The target is the MTTase N-terminal domain of RimO, the ribosomal protein uS12 methylthiotransferase of Lawsonia intracellularis.

Target sequence: LRCHAISLGCPKNRVDTERLLGSLGIPLTFIDYPNNADFVFINTCSFIHTAVQESVNTILQLVADVEELSEKPFIIVAGCFVGRYGEKILKKDIPEVDLWLDNKEIESWNEQILLALN

Starting nanobody, numbered sequentially along the chain: QVQLQESGGGLVQPGSSLRLSCAASGFDFDDYSMHWVRQAPGKGPEWVSIIFDLIREPNYATSVKGRFSISRDNPSKTLYLQMNSLRPEDSAVYYCARDQRRRRRRRKRRRLAYRGQGTQVTVSS

Predicted starting complex, target first:
Amino acid sequence: LRCHAISLGCPKNRVDTERLLGSLGIPLTFIDYPNNADFVFINTCSFIHTAVQESVNTILQLVADVEELSEKPFIIVAGCFVGRYGEKILKKDIPEVDLWLDNKEIESWNEQILLALN
Amino acid sequence: QVQLQESGGGLVQPGSSLRLSCAASGFDFDDYSMHWVRQAPGKGPEWVSIIFDLIREPNYATSVKGRFSISRDNPSKTLYLQMNSLRPEDSAVYYCARDQRRRRRRRKRRRLAYRGQGTQVTVSS
Repeated sequence: LRCHAISLGCPKNRVDTERLLGSLGIPLTFIDYPNNADFVFINTCSFIHTAVQESVNTILQLVADVEELSEKPFIIVAGCFVGRYGEKILKKDIPEVDLWLDNKEIESWNEQILLALN
Repeated sequence: QVQLQESGGGLVQPGSSLRLSCAASGFDFDDYSMHWVRQAPGKGPEWVSIIFDLIREPNYATSVKGRFSISRDNPSKTLYLQMNSLRPEDSAVYYCARDQRRRRRRRKRRRLAYRGQGTQVTVSS
């Protein structure tokens, strides 16, 4: 599977994203653009107000970028931004995202991702 | 019947401020994210801003960020755009639009629906 990964905030988030995706137990190829990706993974941060705005901007920009593609990637957004608002609110306001992963449920992320990709 | 009515435009000098209003009727205003869009003569529509139903942080086009502020008043079913530090390139007809909720459909989603007749903003020396 081809994955486009975006990690917001600090370098630790990038390392955590790579560790998580590497632990899925499926062959992944990481690519630099959402074009031809099977899925996109955005790991968000919301510890400060500017990080919340950055998360919204990044998600909306990604949604806009993939809107024009003939085959849209599956869009996964995870992390503290999801925990801040909750899946119910986020599904209503940004329905283009396929899977929202709350940071409070991090131990189940692997299972949820594998289920959604199959 | 869904209706949106924009107002508050005018002819102003560069650096001025204007506040646009959009009166909504015929739908549950509280339940929708709302947008401002503008169109200059001979150009295609340009997205300006969104204010969400539930997410508290609005978003803006790069060209207006820091100068424009979107807000809403759900009891009065009214959307606002505060425009500060106006420039000649802000001259356009301004429209409000309702964000179209996405449903399980295979057809390409149209993002914005039900814009009004617009309000003219002209920024000129």

All structures and binding outcomes here are computed predictions, not measurements.

Problem: Binder Asp53, in CDR2, forms a salt bridge with target Lys92 but also sits near target Asp93. What does D53S do?

Solution: Predicted binding is improved, and this variant becomes the running best. Ser53 hydrogen-bonds to Asp93. Relieving repulsion between the two carboxylates probably outweighs losing the salt bridge.

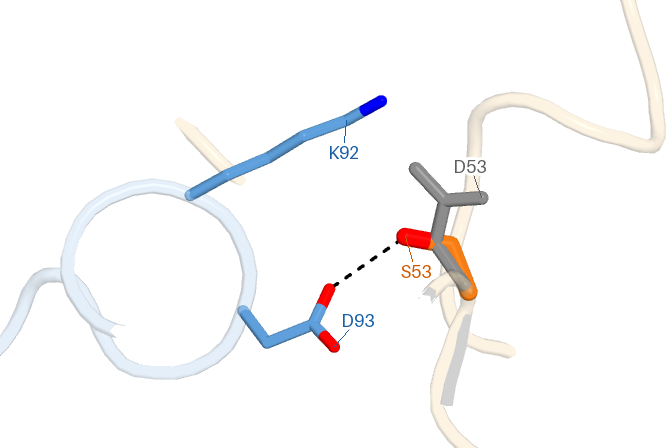
D53S beside target Lys92 and Asp93, with the old side chain gray, the new one orange and target residues blue. Throughout, dashed lines are the polar contacts of just the one model drawn; some don't hold up in repeat predictions, and the text doesn't count them.

Problem: Binder Ser33 grazes target Asp93, Leu54 rests against target Ile89 and Lys92 with a backbone hydrogen bond to Asp93, and Arg105 has no lasting contact. How do S33N, L54N and R105G fare together?

Solution: The variant scores slightly above the running best and replaces it. Asn33 bonds to the backbone of Asp93 and Asn54 adds a hydrogen bond to that residue, although Ser53 loses its own. The new bonds may explain the gain, but no change is isolated.

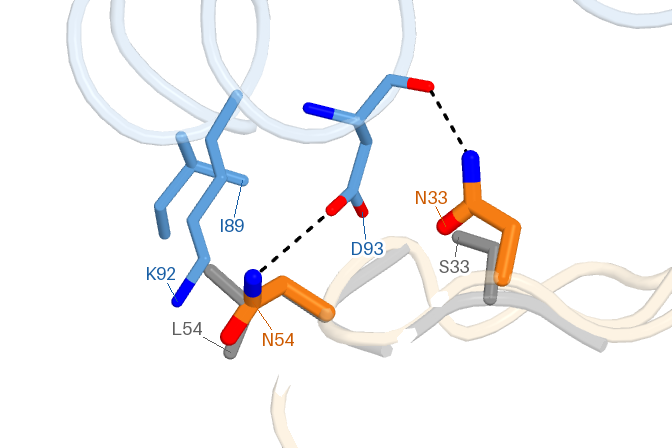
L54N and S33N near target Ile89, Lys92 and Asp93.

Problem: Binder Phe52 lies against target Val56, Leu60, Asp93 and Ile94. What follows from F52L?

Solution: Predicted affinity is lower, so Phe52 stays. Leu52 misses Leu60, and binder Ile55 loses target Ile94. In this setting, the smaller side chain seems to cover the hydrophobic patch less well.

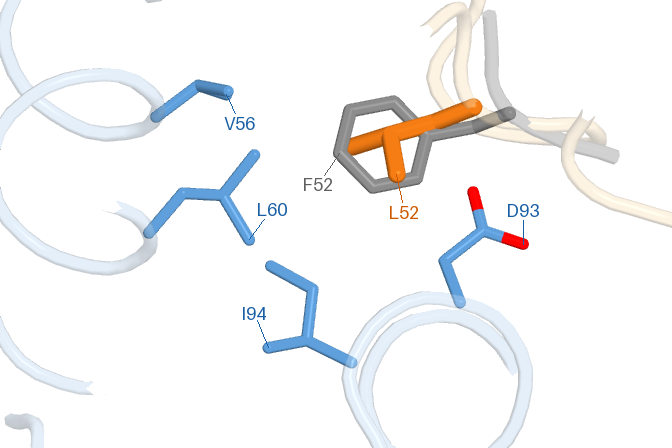
F52L with target Val56, Leu60, Asp93 and Ile94.

Problem: Binder Glu57 touches target Val52 and Gln53 and hydrogen-bonds to target Tyr85, while Arg101 and Ala113 in CDR3 have no regular partner. What about E57L, R101T and A113P?

Solution: Predicted binding is essentially unchanged, and the variant is set aside. Leu57 meets target Val52 and Val56, and Thr101 meets target Pro95. The added nonpolar contact may offset the hydrogen bonds to Tyr85 lost at binder positions 56 and 57.

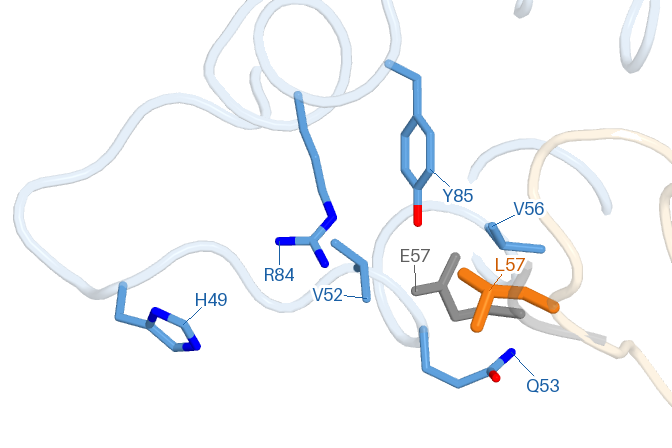
E57L among target Val52, Gln53, Val56 and Tyr85.

Problem: Binder Phe52 covers the hydrophobic patch, whereas Pro58 and Arg101 make no persistent contact. How does combining F52L, P58A and R101T turn out?

Solution: It scores about level with the running best, which stands. The binder shifts, Leu52 loses target Val56, and Ala58 gains a backbone hydrogen bond to target Gln53. These effects may cancel.

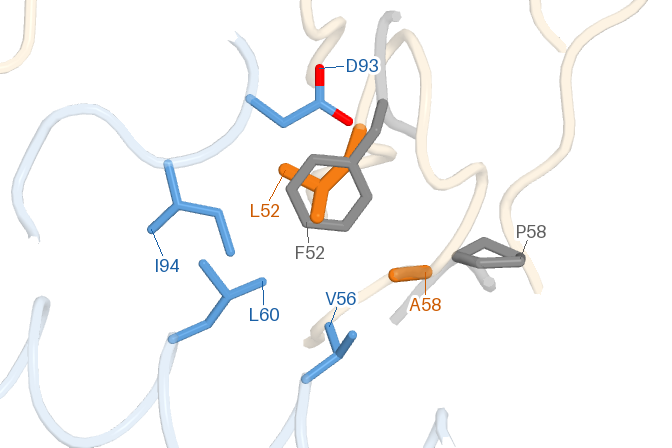
F52L and P58A with target Val56, Leu60, Asp93 and Ile94.

Problem: Binder Ser53 now only brushes target Lys92 and Asp93, and binder Asp30, Arg101 and Arg106 lack stable contacts. What comes of D30E, S53A, R101T and R106G?

Solution: The variant is slightly superior by the score, and all four changes carry forward. Ala53 just reaches Asp93, Thr101 rests on target Pro95, and binder Lys108 gains a backbone bond to target Lys72. Closer CDR3 contact may outweigh the lost salt bridge between binder Asp31 and Lys92.

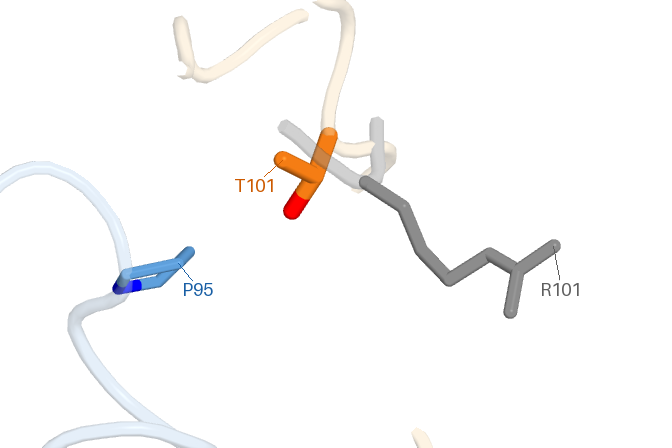
R101T beside target Pro95.

Problem: Binder Ala53 skims target Asp93, Asn54 hydrogen-bonds to it, and Glu57 bonds to target Tyr85. What is the effect of A53S, N54L and E57I?

Solution: Together they are predicted to destabilize the complex and are dropped. Ser53 bonds to Asp93, but Leu54 and Ile57 cannot make side-chain hydrogen bonds, and binder Ile55 loses packing against target Leu90, Asp93 and Ile94. Either kind of loss could be responsible.

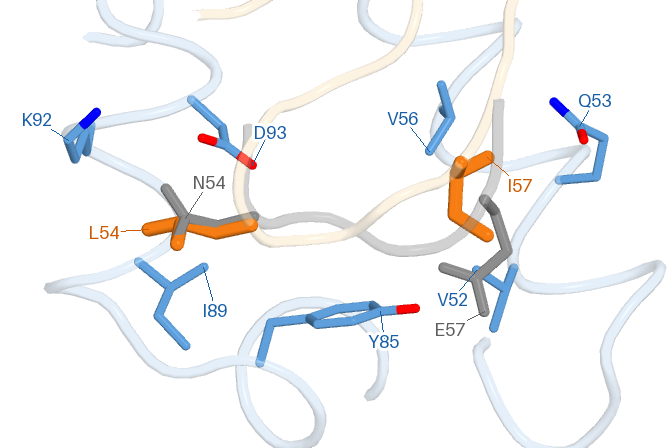
E57I and N54L with target Val52, Val56, Tyr85, Ile89 and Asp93.

Problem: F52Y adds a hydroxyl to the binder ring that contacts target Val56, Leu60, Asp93 and Ile94. How does the complex respond?

Solution: The variant scores far below the running best and is discarded. Its placement is too uncertain for contacts to be read. One possibility is that the largely nonpolar site accommodates a hydroxyl poorly.

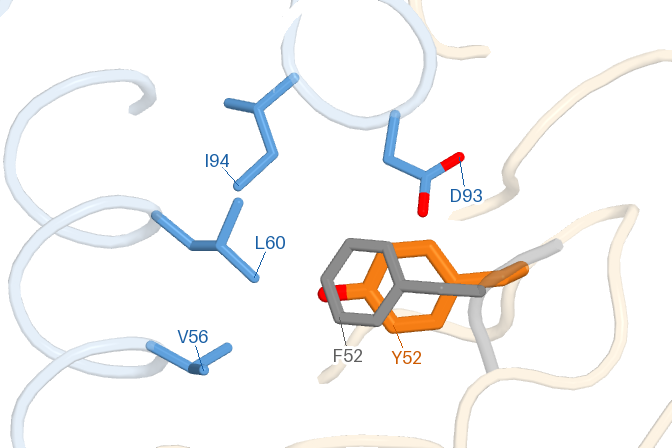
F52Y with target Val56, Leu60, Asp93 and Ile94.

Problem: Binder Lys108 touches target Pro95 and makes a backbone bond to target Lys72, while Ala53 and Glu57 still meet target Asp93 and Tyr85. Where do A53S, E57I and K108L lead?

Solution: Predicted affinity is about the same, so nothing is kept. Ser53 bonds to Asp93, Ile57 adds target Val56, and Leu108 retains Pro95. Lost bonds to Tyr85 and Lys72 plausibly balance the gains.

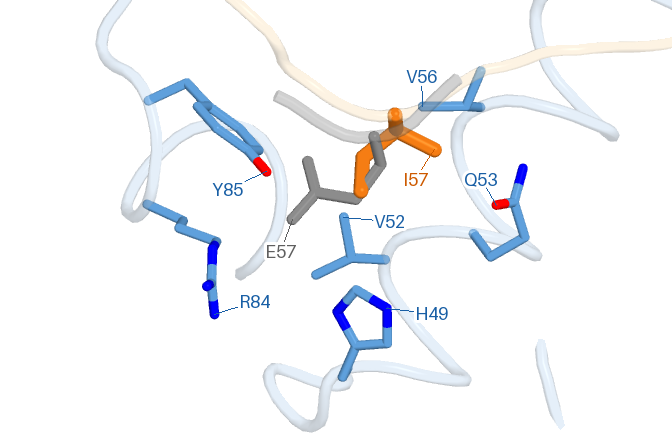
E57I among target Val52, Gln53, Val56 and Tyr85.

Problem: Binder Glu57 bonds to target Tyr85, and neither Pro58 nor Gln100 engages the target consistently. What happens with E57I, P58A and Q100E?

Solution: Predicted binding hardly moves, and the running best holds. Ile57 contacts target Val52 and Val56, and Ala58 makes a backbone bond to target Gln53, perhaps compensating for the lost Tyr85 bond and reduced packing by binder Ile55.

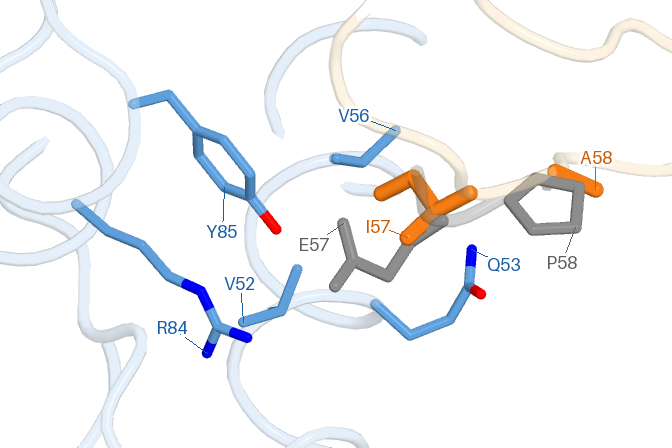
E57I and P58A near target Val52, Gln53, Val56 and Tyr85.

Problem: Binder Lys108 contacts target Lys72 and Pro95. What does K108N do by itself?

Solution: It is predicted to stabilize the complex and joins the running best. Asn108 stays against Pro95 and hydrogen-bonds to its backbone, while binder Arg107 gains target Phe74. The short amide seems well placed to pair with this loop's backbone.

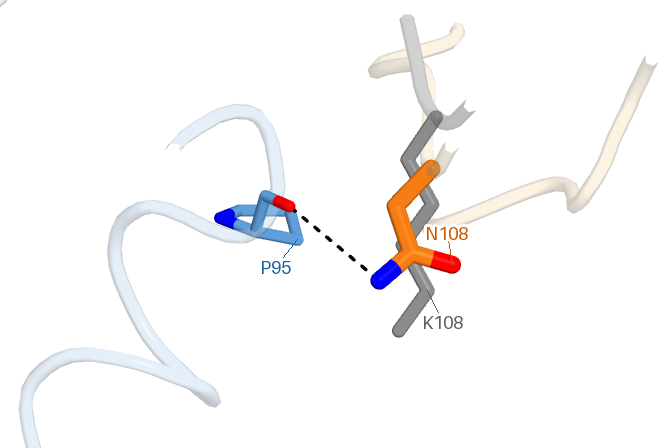
K108N beside target Pro95.

Problem: Binder Arg107 bonds to the target backbone at Lys72 and Pro73, leans on Phe74 and forms a salt bridge with Asp98. How does R107V compare?

Solution: It is inferior by the score, so Arg107 remains. Val107 finds no lasting partner, presumably because it lacks arginine's reach, charge and hydrogen-bond donors.

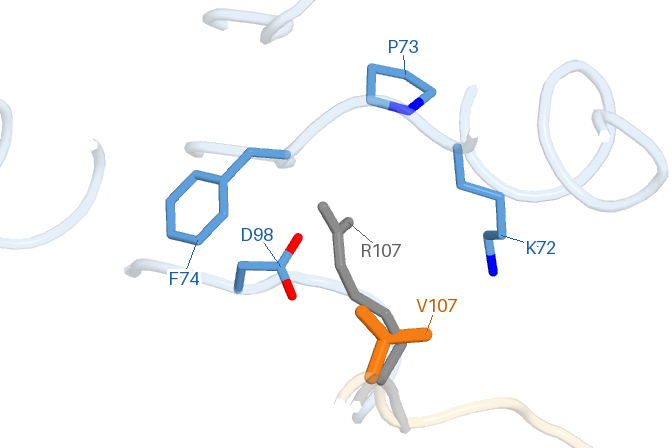
R107V with target Lys72, Pro73, Phe74 and Asp98.

Problem: Binder Asn54 bonds to target Asp93 and Asn108 to target Pro95, while Arg110 bonds to the Asp93 backbone and pairs with target Glu96. What results from N54Y, N108K and R110Y?

Solution: Predicted binding is reduced, and the variant is rejected. The binder repositions, Tyr54 lacks the side-chain bond to Asp93, Lys108 turns to target Glu67 and Glu68, and Tyr110 disengages. Loosening the hold on Asp93 through Glu96 is a likely cause, though no single change can be blamed.

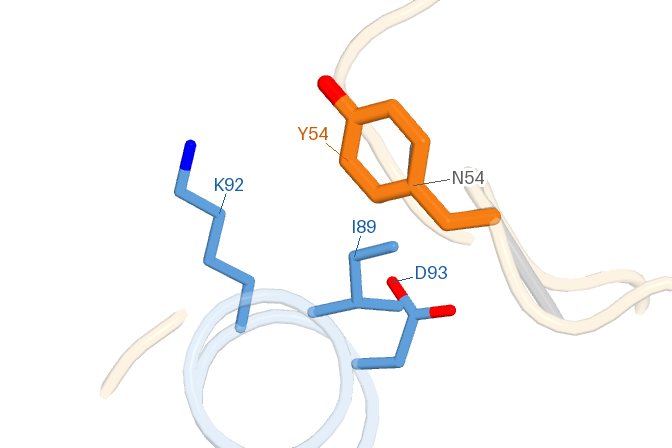
N54Y near target Ile89, Lys92 and Asp93.

Problem: Binder Phe52 still touches target Val56, Leu60, Asp93 and Ile94. What does F52L do in the present running best?

Solution: This time the two score about alike, and Phe52 is retained. Leu52 again misses Leu60, while binder Glu57 gains target Val56 and Arg110 gains target Pro95. The contacts do not clearly explain why the earlier penalty disappears.

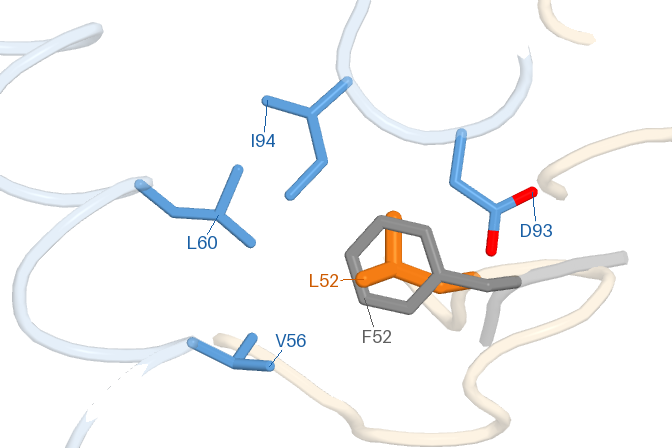
F52L against target Val56, Leu60, Asp93 and Ile94.

Problem: Binder Ile50 grazes target Leu60, Phe52 occupies the hydrophobic patch, Glu57 bonds to target Tyr85, and Arg109 lies near the similarly charged target Lys72. How do I50A, F52Y, E57S and R109E fare?

Solution: Predicted affinity is much lower, and none is adopted. Glu109 forms a salt bridge with Lys72, but Ala50 loses contact, Tyr52 misses target Ile94, and Ser57 only skims the surface. Tyrosine is a suspect given its result alone, although the others may contribute.

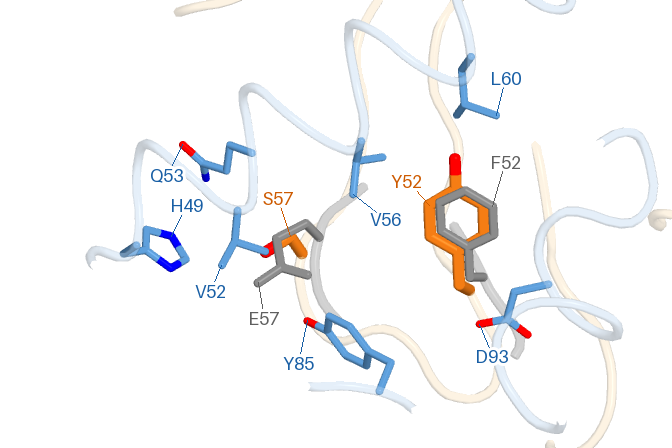
F52Y and E57S with target Val52, Val56, Leu60, Tyr85 and Asp93.

Problem: Binder Phe52 sits on the hydrophobic patch, Glu57 contacts target Val52, Gln53 and Tyr85, and binder Arg104 has no settled partner. What about F52L, E57L and R104V together?

Solution: Predicted affinity is slightly higher, making this the running best. Leu52 keeps target Val56 and Asp93, Leu57 spans target Val52, Gln53 and Val56, and binder Asn59 bonds to target Asn57. The paired leucines may suit this helix face, but an effect of R104V cannot be excluded.

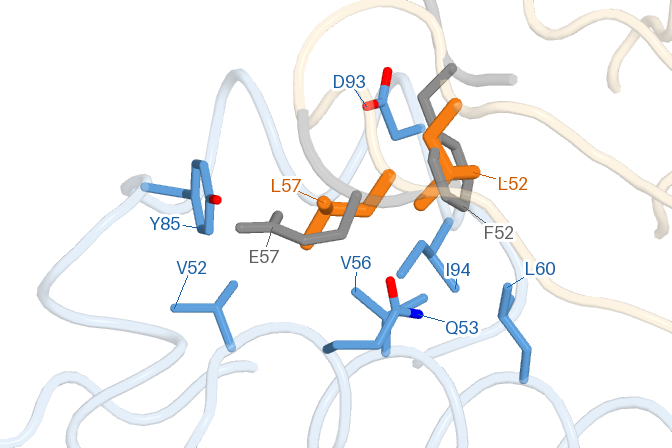
E57L and F52L with target Val52, Gln53, Val56, Leu60 and Asp93.

Problem: Binder Asn54 bonds to target Asp93, Pro58 now makes a backbone bond to target Gln53, and binder Gln100 lacks a regular contact. What do N54L, P58A and Q100E bring?

Solution: The variant scores below the running best and is not kept. Ala58 preserves the backbone bond and Glu100 stays unengaged. Leu54 gains target Lys92 but gives up the side-chain bond to Asp93, a plausible cost alongside thinner packing by neighboring CDR2 residues.

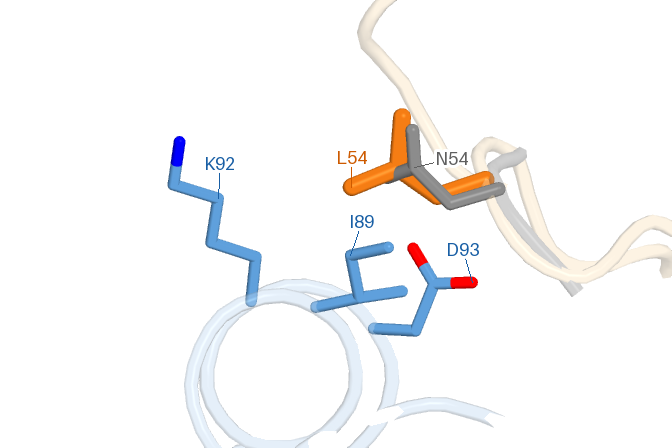
N54L beside target Ile89, Lys92 and Asp93.

Problem: Binder Asn54, Pro58 and Asn108 bond to target Asp93, Gln53 and Pro95 respectively, and binder Glu30 makes no sustained contact. What follows from E30D, N54L, P58A and N108K?

Solution: Predicted binding is reduced, leaving the running best in place. Asp30 and Ala58 behave like their predecessors. Leu54 and Lys108 still touch the target, but both asparagine side-chain bonds are gone, which probably matters.

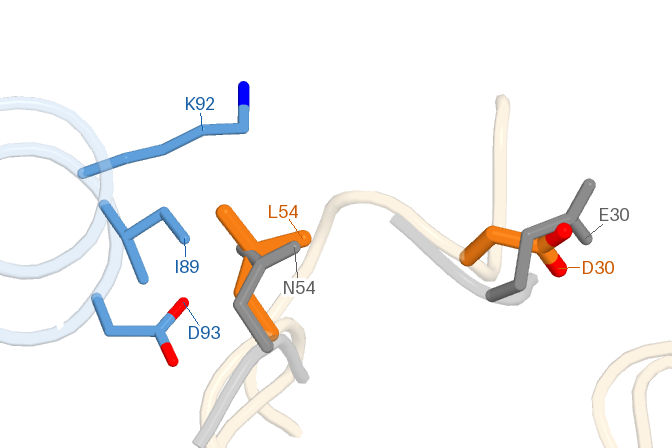
N54L and E30D with target Ile89, Lys92 and Asp93.

Problem: Binder Ala53 brushes target Asp93, while Thr101 and Asn108 rest on target Pro95, the latter bonding to its backbone. How do A53S, T101Y and N108T compare?

Solution: Predicted binding is about unchanged, and the changes are left out. Ser53 and Tyr101 bond to Asp93, and Tyr101 and Thr108 touch target Pro95 and Glu96. Losing the Pro95 hydrogen bond and rearranging binder Arg107 may cancel these gains.

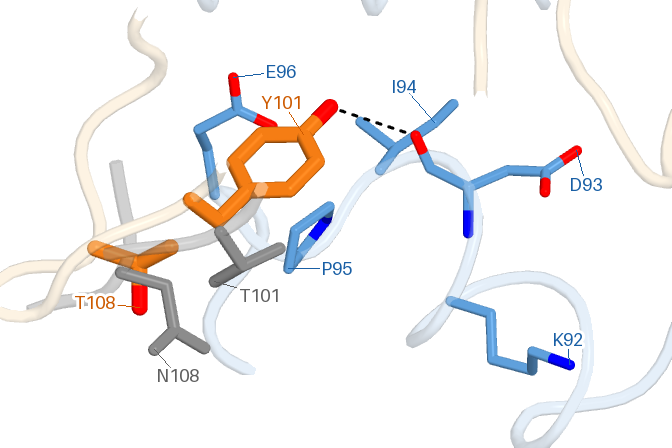
N108T and T101Y along target Asp93, Pro95 and Glu96.

The overall best is the variant that introduces F52L, E57L and R104V, and it scores far above the start. Relative to the starting nanobody, it also carries D30E, S33N, D53A, L54N, R101T, R105G, R106G and K108N. Its interface is predicted with confidence.

Final sequence: QVQLQESGGGLVQPGSSLRLSCAASGFDFEDYNMHWVRQAPGKGPEWVSIILANIRLPNYATSVKGRFSISRDNPSKTLYLQMNSLRPEDSAVYYCARDQTRRVGGRNRRRLAYRGQGTQVTVSS

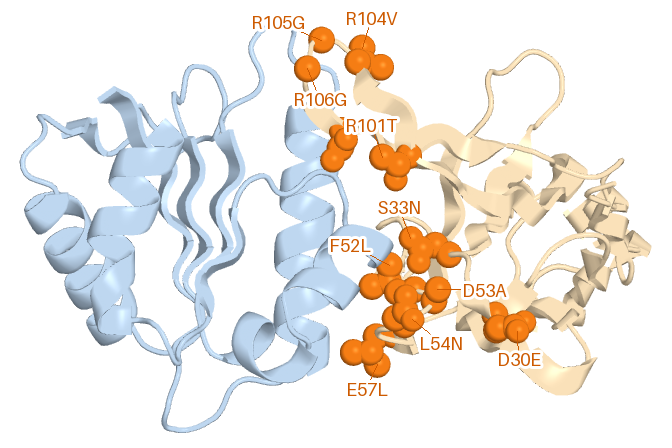
The whole final complex, with the target pale blue, the binder pale orange and side chains that differ from the start as orange spheres.

The predictions favor a binder that surrounds target Asp93 with hydrogen-bond donors. Binder Asn33, Asn54, Arg110 and the Ile55 backbone supply them, and position 53 does better small and neutral than acidic. Every variant that replaces Asn54 scores lower, though always alongside other changes.

On the target's helices, the predictions favor nonpolar side chains: binder Ile55 against target Tyr85 and Leu90, and phenylalanine at binder position 52, or leucine there in company with Leu57 and Val104. Tyrosine at binder position 52 is the clearest thing to avoid.

In CDR3, they favor Asn108 bonding to the backbone of target Pro95, with Thr101 packed nearby, and arginines at 107 and 110 reaching target Asp98 and Glu96. Arginines without target partners appear replaceable, whereas variants that remove either of these two have lower predicted affinity.